# Tuning an antibody Fv against a Ruminococcus protein

The surface this antibody covers is mostly β-strand, with acidic side chains lying beside hydrophobic patches of isoleucine and leucine. It belongs to a Ruminococcus protein annotated as an immunoglobulin, of which this may be a single domain.

Target sequence: MSDKLIRAERETIIIYNELDDAYIIDSSVQKHIRRFDKLGYECTDTQLYDDGTVCSKSYRVPVRAISFRNPEKRKVTEEQRQAARERFAKMRAEK

Starting Fv: VH: EVQLVESGGGLIQPGGSLRLSCAASGLILNFYNMHWVRQAPGKGLEWVSVLRLGGRTQYADSVKGRFTISRNNSKNTLYLQMNSLRAEDTAIYYCARQKEMALGSWGQGTLVTVSS VL: DIQMTQSPSSVSASVGDRVTITCRASQGISISLAWYQQKPGKAPQLLIYAASNLASGVPPRFSGSGSGTDFTLTITSLQPEDFASYYCQQHTYNYPSTFGGGTKVEIK

All structures and binding outcomes here are computed, with no affinity measurements behind them. Numbering runs sequentially along each chain. Antibody residues are marked VH or VL, and unmarked residues belong to the target. Each round modifies the reference, meaning the best design so far, and is compared with it.

## Round 1: VH F31L + Y32F + N33F + E100Y

Initially, VH F31 rests against target I15 and N17, VH Y32 hydrogen-bonds to N17 and D20, and VH N33 to D45. VH E100 lies against T44 and forms a salt bridge with R60.

Predicted affinity falls, and the starting design remains the reference. The variant cannot be placed reliably. Removing several polar partners is a plausible cause, but no single change can be blamed.

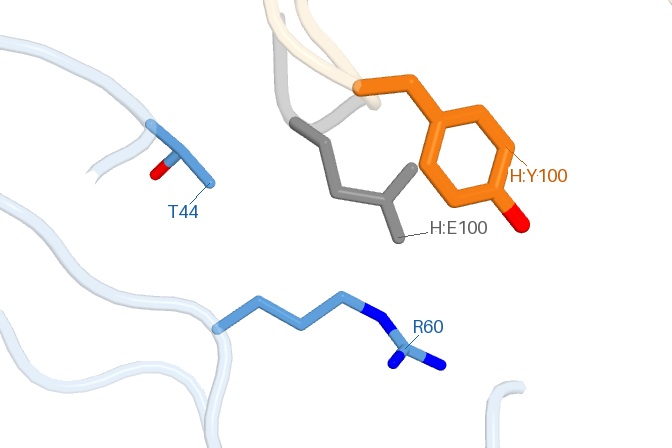
VH E100Y is laid onto the earlier pose, with the old side chain gray, the new one orange, and target T44 and R60 blue. Dashes in these pictures mark polar contacts in a single prediction; the text goes by what most predictions agree on, which may be fewer bonds.

## Round 2: VL T92G

VL T92, in CDR-L3, sits against target T44 and D45 while its backbone hydrogen-bonds to the backbone of T46.

Computed binding goes up, making this the new reference. Glycine gives up the packing but keeps the backbone pairing and adds another hydrogen bond from its main chain to T46. Losing the branched side chain probably lets the loop settle better against the target strand.

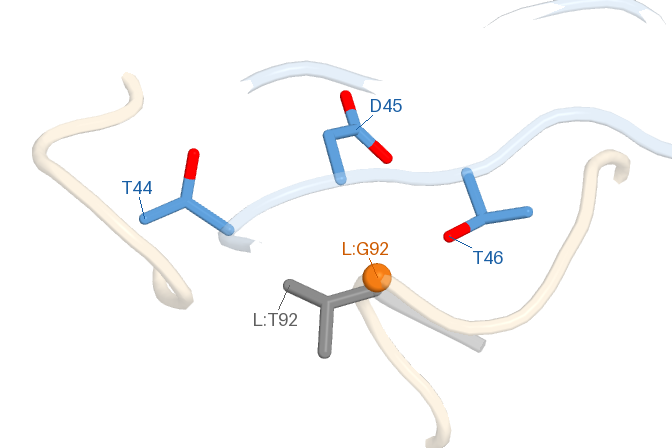
VL T92G is shown beside target T44, D45 and T46.

## Round 3: VH Y32I + R52Y + K99H + M101Q

VH Y32 bonds to target N17 and D20, and VH M101 leans on T44. VH R52 and VH K99 form salt bridges with D26 and D20 respectively, and the arginine also bonds to S56.

The variant underperforms badly in silico and is dropped. VH Y52 switches to D45 and Q47, and VH Q101 bonds to E42, but VH I32 has no lasting contact and VH H99 only grazes D20. Both salt bridges disappear, while VH E100 ends up near the similarly charged E42. A poorer charge match likely contributes.

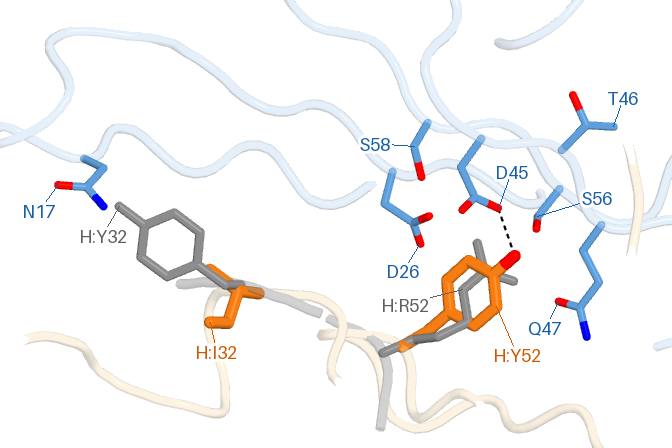
VH R52Y and Y32I appear with target residues including N17, D26, D45, Q47 and S56.

## Round 4: VH Y32N

This time VH Y32, the CDR-H1 partner of target N17 and D20, changes alone.

The swap is predicted to weaken binding, so tyrosine stays. Asparagine finds no stable partner, and neighbouring VH F31 loses its contact with N17. Although an amide can form hydrogen bonds, this one is probably too short to span the gap that tyrosine does.

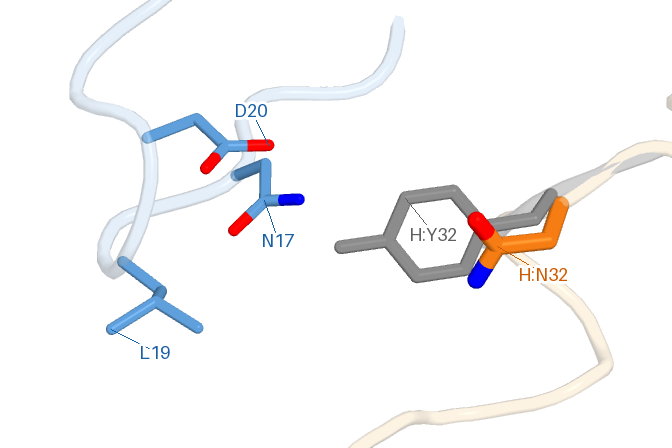
VH Y32N is shown near target N17, L19 and D20.

## Round 5: VH G26D + L53V + VL G92S + Y95R

VH G26 skims target L19, and VH L53 contacts I15. VL G92 pairs with T46, while VL Y95 bonds to D45 and lies against D45 and Q47.

Computed binding is about level, and the reference stands. The Fv adopts a different pose, with VL R95 bridging to D50, VH V53 against D26, VL S92 brushing Q47 and VH D26 unengaged. New contacts may offset lost ones, so this says little about tolerance in the original pose.

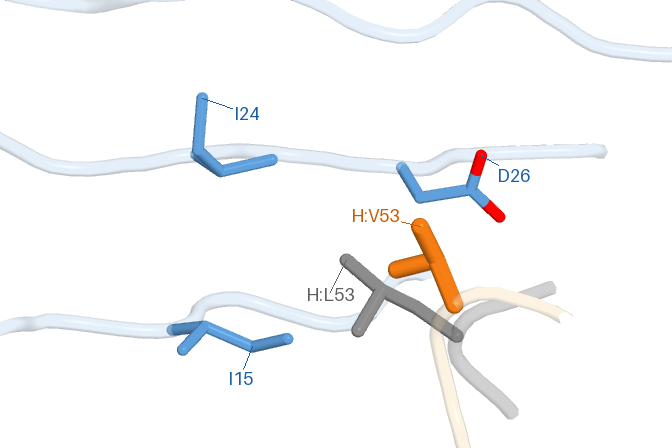
VH L53V appears with target I15, I24 and D26.

## Round 6: VH M101Y

VH M101, in CDR-H3, rests on target T44.

Predicted affinity hardly moves, and the change is not kept. Tyrosine retains T44 and adds packing and a hydrogen bond with E42, while VH R52 gains a salt bridge to D45. However, VL Y93 comes away from L48, which may cancel those gains.

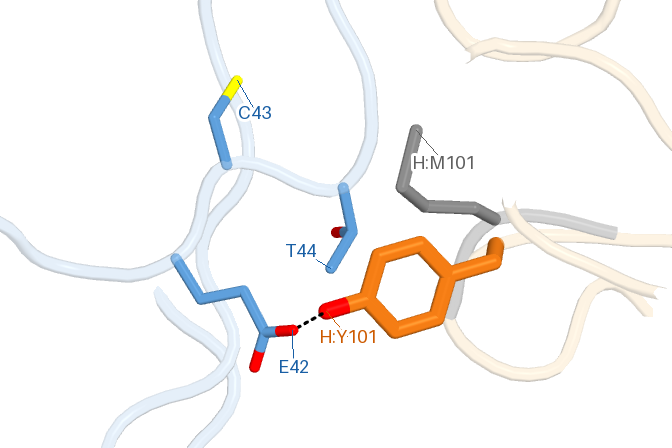
VH M101Y is shown with target E42, C43 and T44.

## Round 7: VH L53V

In CDR-H2, VH L53 makes a hydrophobic contact with target I15.

The variant performs much like the reference in silico and is set aside. Valine still reaches I15, suggesting that either aliphatic side chain can cover this spot.

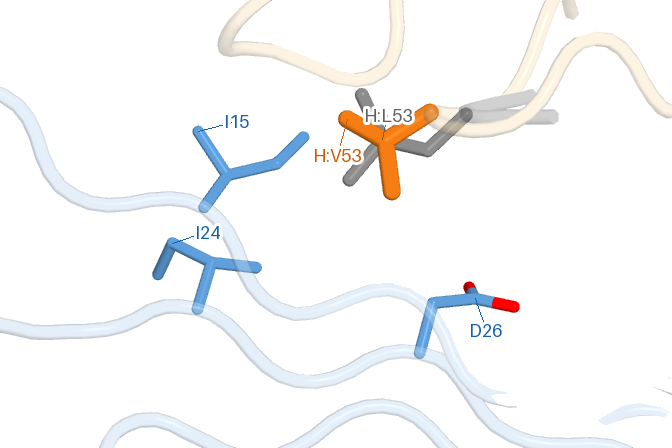
VH L53V is drawn beside target I15, I24 and D26.

## Round 8: VH L53Y + R56K + E100N + VL G92N

VH L53 touches target I15, VH R56 forms salt bridges with E11 and D26, and VH E100 forms one with R60. VL G92 holds T46 through its backbone.

Computed binding drops sharply, leaving the reference in place. No dependable pose emerges, so contacts cannot explain the loss. Crowding at VH 53 or VL 92 and disrupted charge pairing are both possibilities.

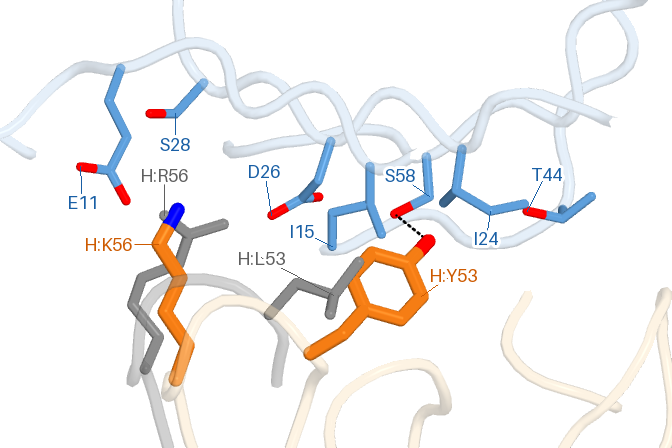
VH L53Y and R56K appear among target residues including E11, I15, I24 and D26.

## Round 9: VH L53V + Q58N + M101Y + G104A

VH L53 and VH M101 contact target I15 and T44 respectively. VH Q58 only brushes M1 and Q47, and VH G104 has no persistent partner.

Predicted affinity rises, and all four changes enter the reference. VH V53 meets I15 and D26, while VH Y101 lies against E42 and T44 and bonds to E42. VH N58 grazes Q47, and VH A104 stays off the target.

The valine and tyrosine were each neutral alone. The gain could come from combining them or from indirect effects of the other two changes.

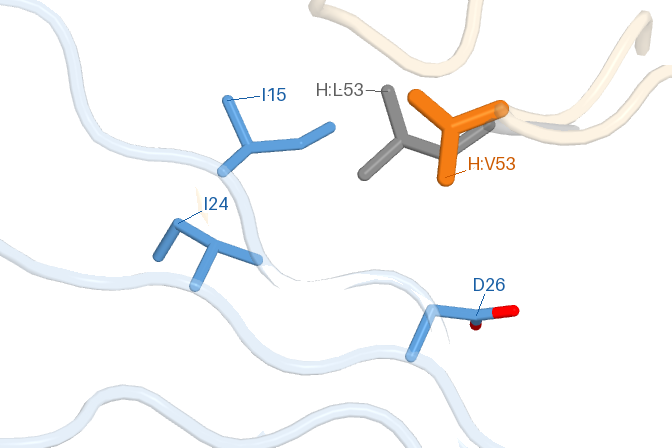
VH L53V is shown against target I15, I24 and D26.

## Round 10: VL Y93K

VL Y93, in CDR-L3, lies against target L48.

Lysine is predicted to weaken binding greatly and is rejected. Its contacts are unknown because the pose is uncertain. A flexible, charged side chain is probably a poor substitute for an aromatic ring covering a leucine.

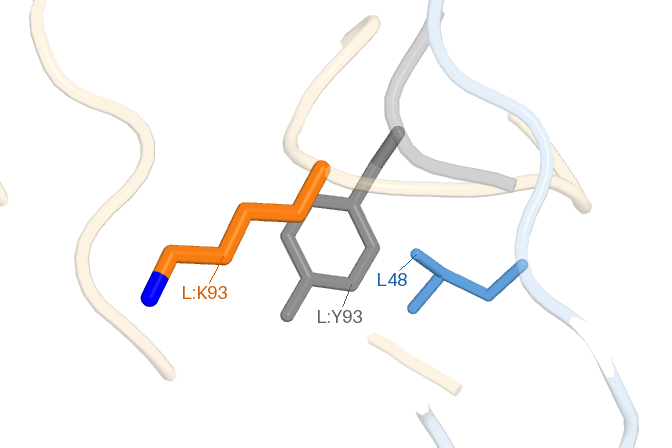
VL Y93K appears next to target L48.

## Round 11: VH G54S

VH G54, in CDR-H2, makes only glancing contact with target E11 and I13.

The serine variant outperforms in silico and becomes the reference. It adds just a light touch on D26, while VH R52 loses its salt bridge to that residue. These contacts do not explain the gain, though serine might help by restricting the loop's flexibility.

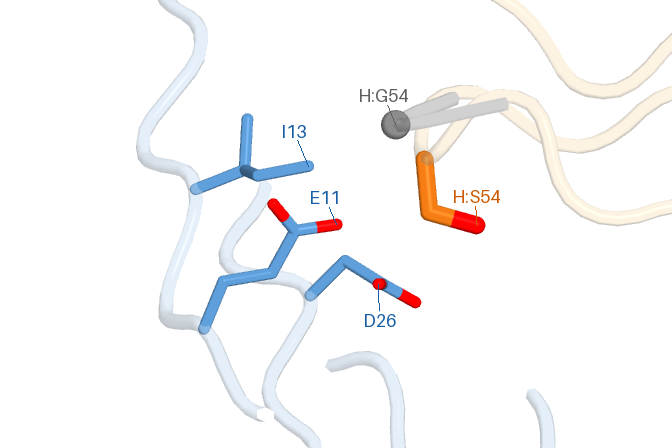
VH G54S is shown with target E11, I13 and D26.

## Round 12: VH E100Y

VH E100 sits against target T44 and R60, pairing its charge with the arginine.

Predicted affinity is essentially unchanged, so glutamate stays. Tyrosine loses the salt bridge but still contacts both residues and also reaches I24. Extra packing seems to compensate, which suggests that this change alone does not account for the loss in round 1.

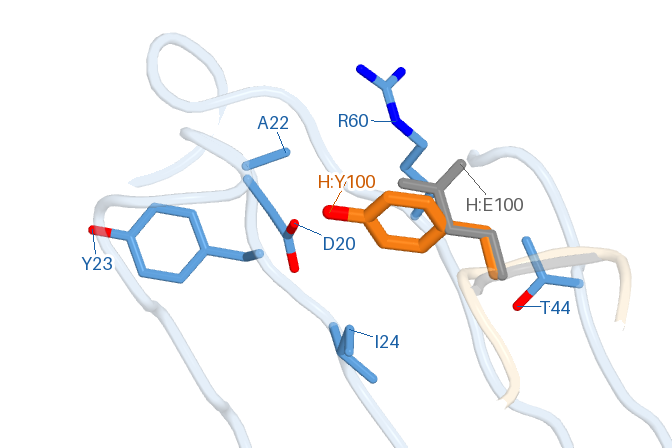
VH E100Y appears with target residues including I24, T44 and R60.

## Round 13: VH N30I + S54G + Y101T + VL N94Q

VH N30 has no stable contact, VH S54 skims target E11, I13 and D26, and VH Y101 engages E42 and T44. VL N94 rests on L48 and hydrogen-bonds to its backbone.

Computed binding goes down steeply, and nothing is carried forward. There is no trustworthy pose to inspect. Undoing the serine from round 11 may contribute, as may altered reach toward E42 and L48, but the effects cannot be separated.

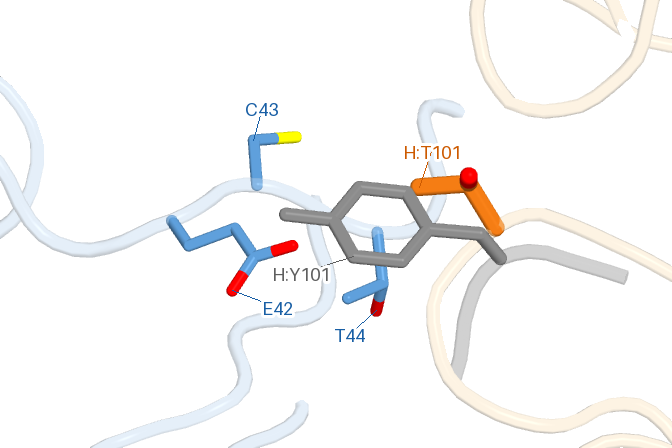
VH Y101T is drawn near target E42, C43 and T44.

## Round 14: VL Y93T

VL Y93, still covering target L48, now becomes a small, uncharged residue.

Predicted affinity falls a long way, and tyrosine is retained. Threonine scarcely reaches T46 and L48, and new links from VH K99 to D20 and VL H91 to D45 do not rescue it. Since lysine also fares badly here, loss of the broad ring is a likelier common cause than charge.

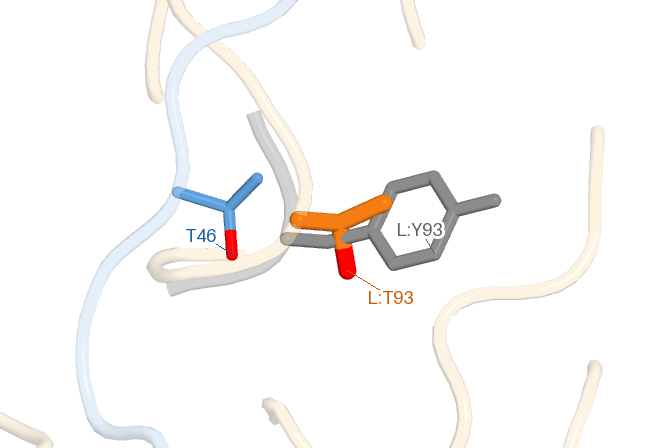
VL Y93T is shown near target T46, with the old binder laid onto the new pose.

## Round 15: VH N30G

VH N30 sits in CDR-H1 without holding on to the target.

Computed binding holds steady, and the reference is kept. Glycine makes no lasting contact either. VH Y32 loses its hydrogen bond to N17, hinting that this particular bond is dispensable here.

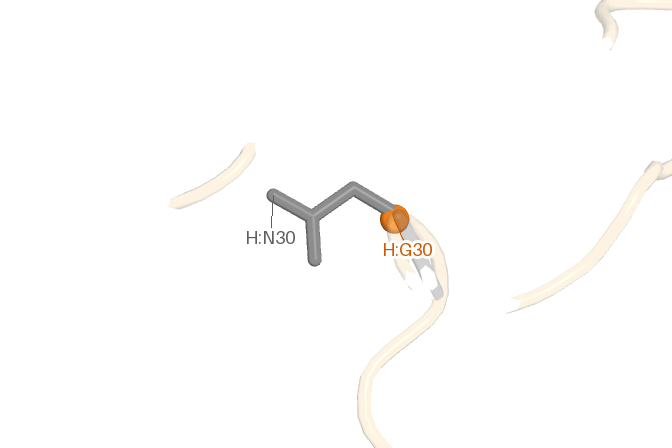
VH N30G is shown with no target residue close enough to draw.

## Round 16: VH V53L + Y101M + A104G + VL G92T

All four changes restore starting residues. Beforehand, VH V53 contacts target I15 and D26, VH Y101 engages E42 and T44, VH A104 has no partner, and VL G92 bonds to T46.

The variant underperforms heavily in silico and is discarded. VH L53 adds contact with I13 and VL T92 regains T44 and D45, but the E42 bond and the extra T46 bond vanish. VH Q98 also trades D45 for the T44 backbone, and VH K99 pairs with D20. The loss fits with undoing round 2 and much of round 9, though each change's share is unknown.

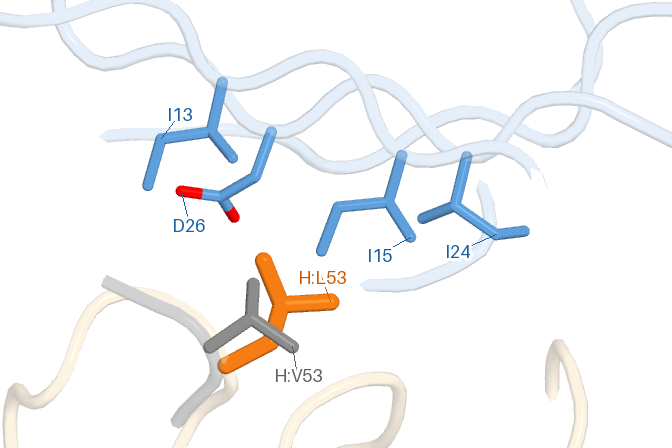
VH V53L appears with target I13, I15, I24 and D26.

## The resulting design and what the target wants

The best design is the round 11 reference, carrying VH L53V + G54S + Q58N + M101Y + G104A + VL T92G. Its predicted binding is far better than the start's, with moderate confidence in the modelled interface.

Final Fv: VH: EVQLVESGGGLIQPGGSLRLSCAASGLILNFYNMHWVRQAPGKGLEWVSVLRVSGRTNYADSVKGRFTISRNNSKNTLYLQMNSLRAEDTAIYYCARQKEYALASWGQGTLVTVSS VL: DIQMTQSPSSVSASVGDRVTITCRASQGISISLAWYQQKPGKAPQLLIYAASNLASGVPPRFSGSGSGTDFTLTITSLQPEDFASYYCQQHGYNYPSTFGGGTKVEIK

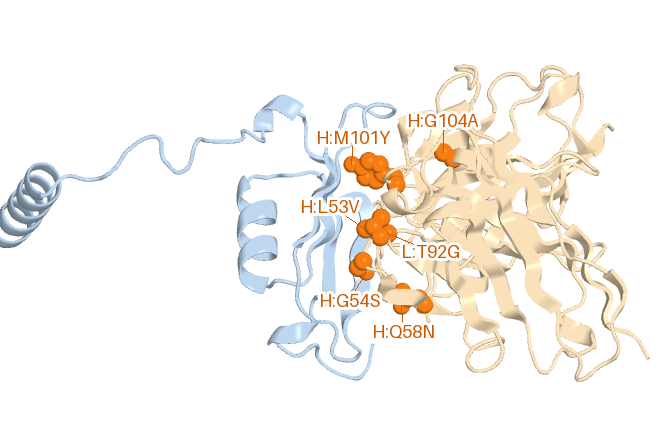
The whole complex shows the target in pale blue and the binder in pale orange, with side chains that differ from the start as orange spheres.

The predictions favor a CDR-L3 that fits closely along target D45 to L48. That means glycine at VL 92 for backbone bonding to T46, and tyrosine at VL 93 to cover L48. VL N94 also holds L48, while VL Y95, VH N33 and VH Q98 hydrogen-bond to D45, although none of these four is tested alone.

In VH, they favor a tyrosine long enough to reach target D20 from position 32, an aliphatic residue at 53 against I15, and serine at 54. VH 100 accepts glutamate or tyrosine beside R60. Tyrosine at VH 101 reaches E42, but accompanies a predicted gain only in combination.

They argue against shortening VH Y32, replacing the VL Y93 ring with lysine or threonine, restoring threonine at VL 92, or stripping several polar partners from this acidic surface at once.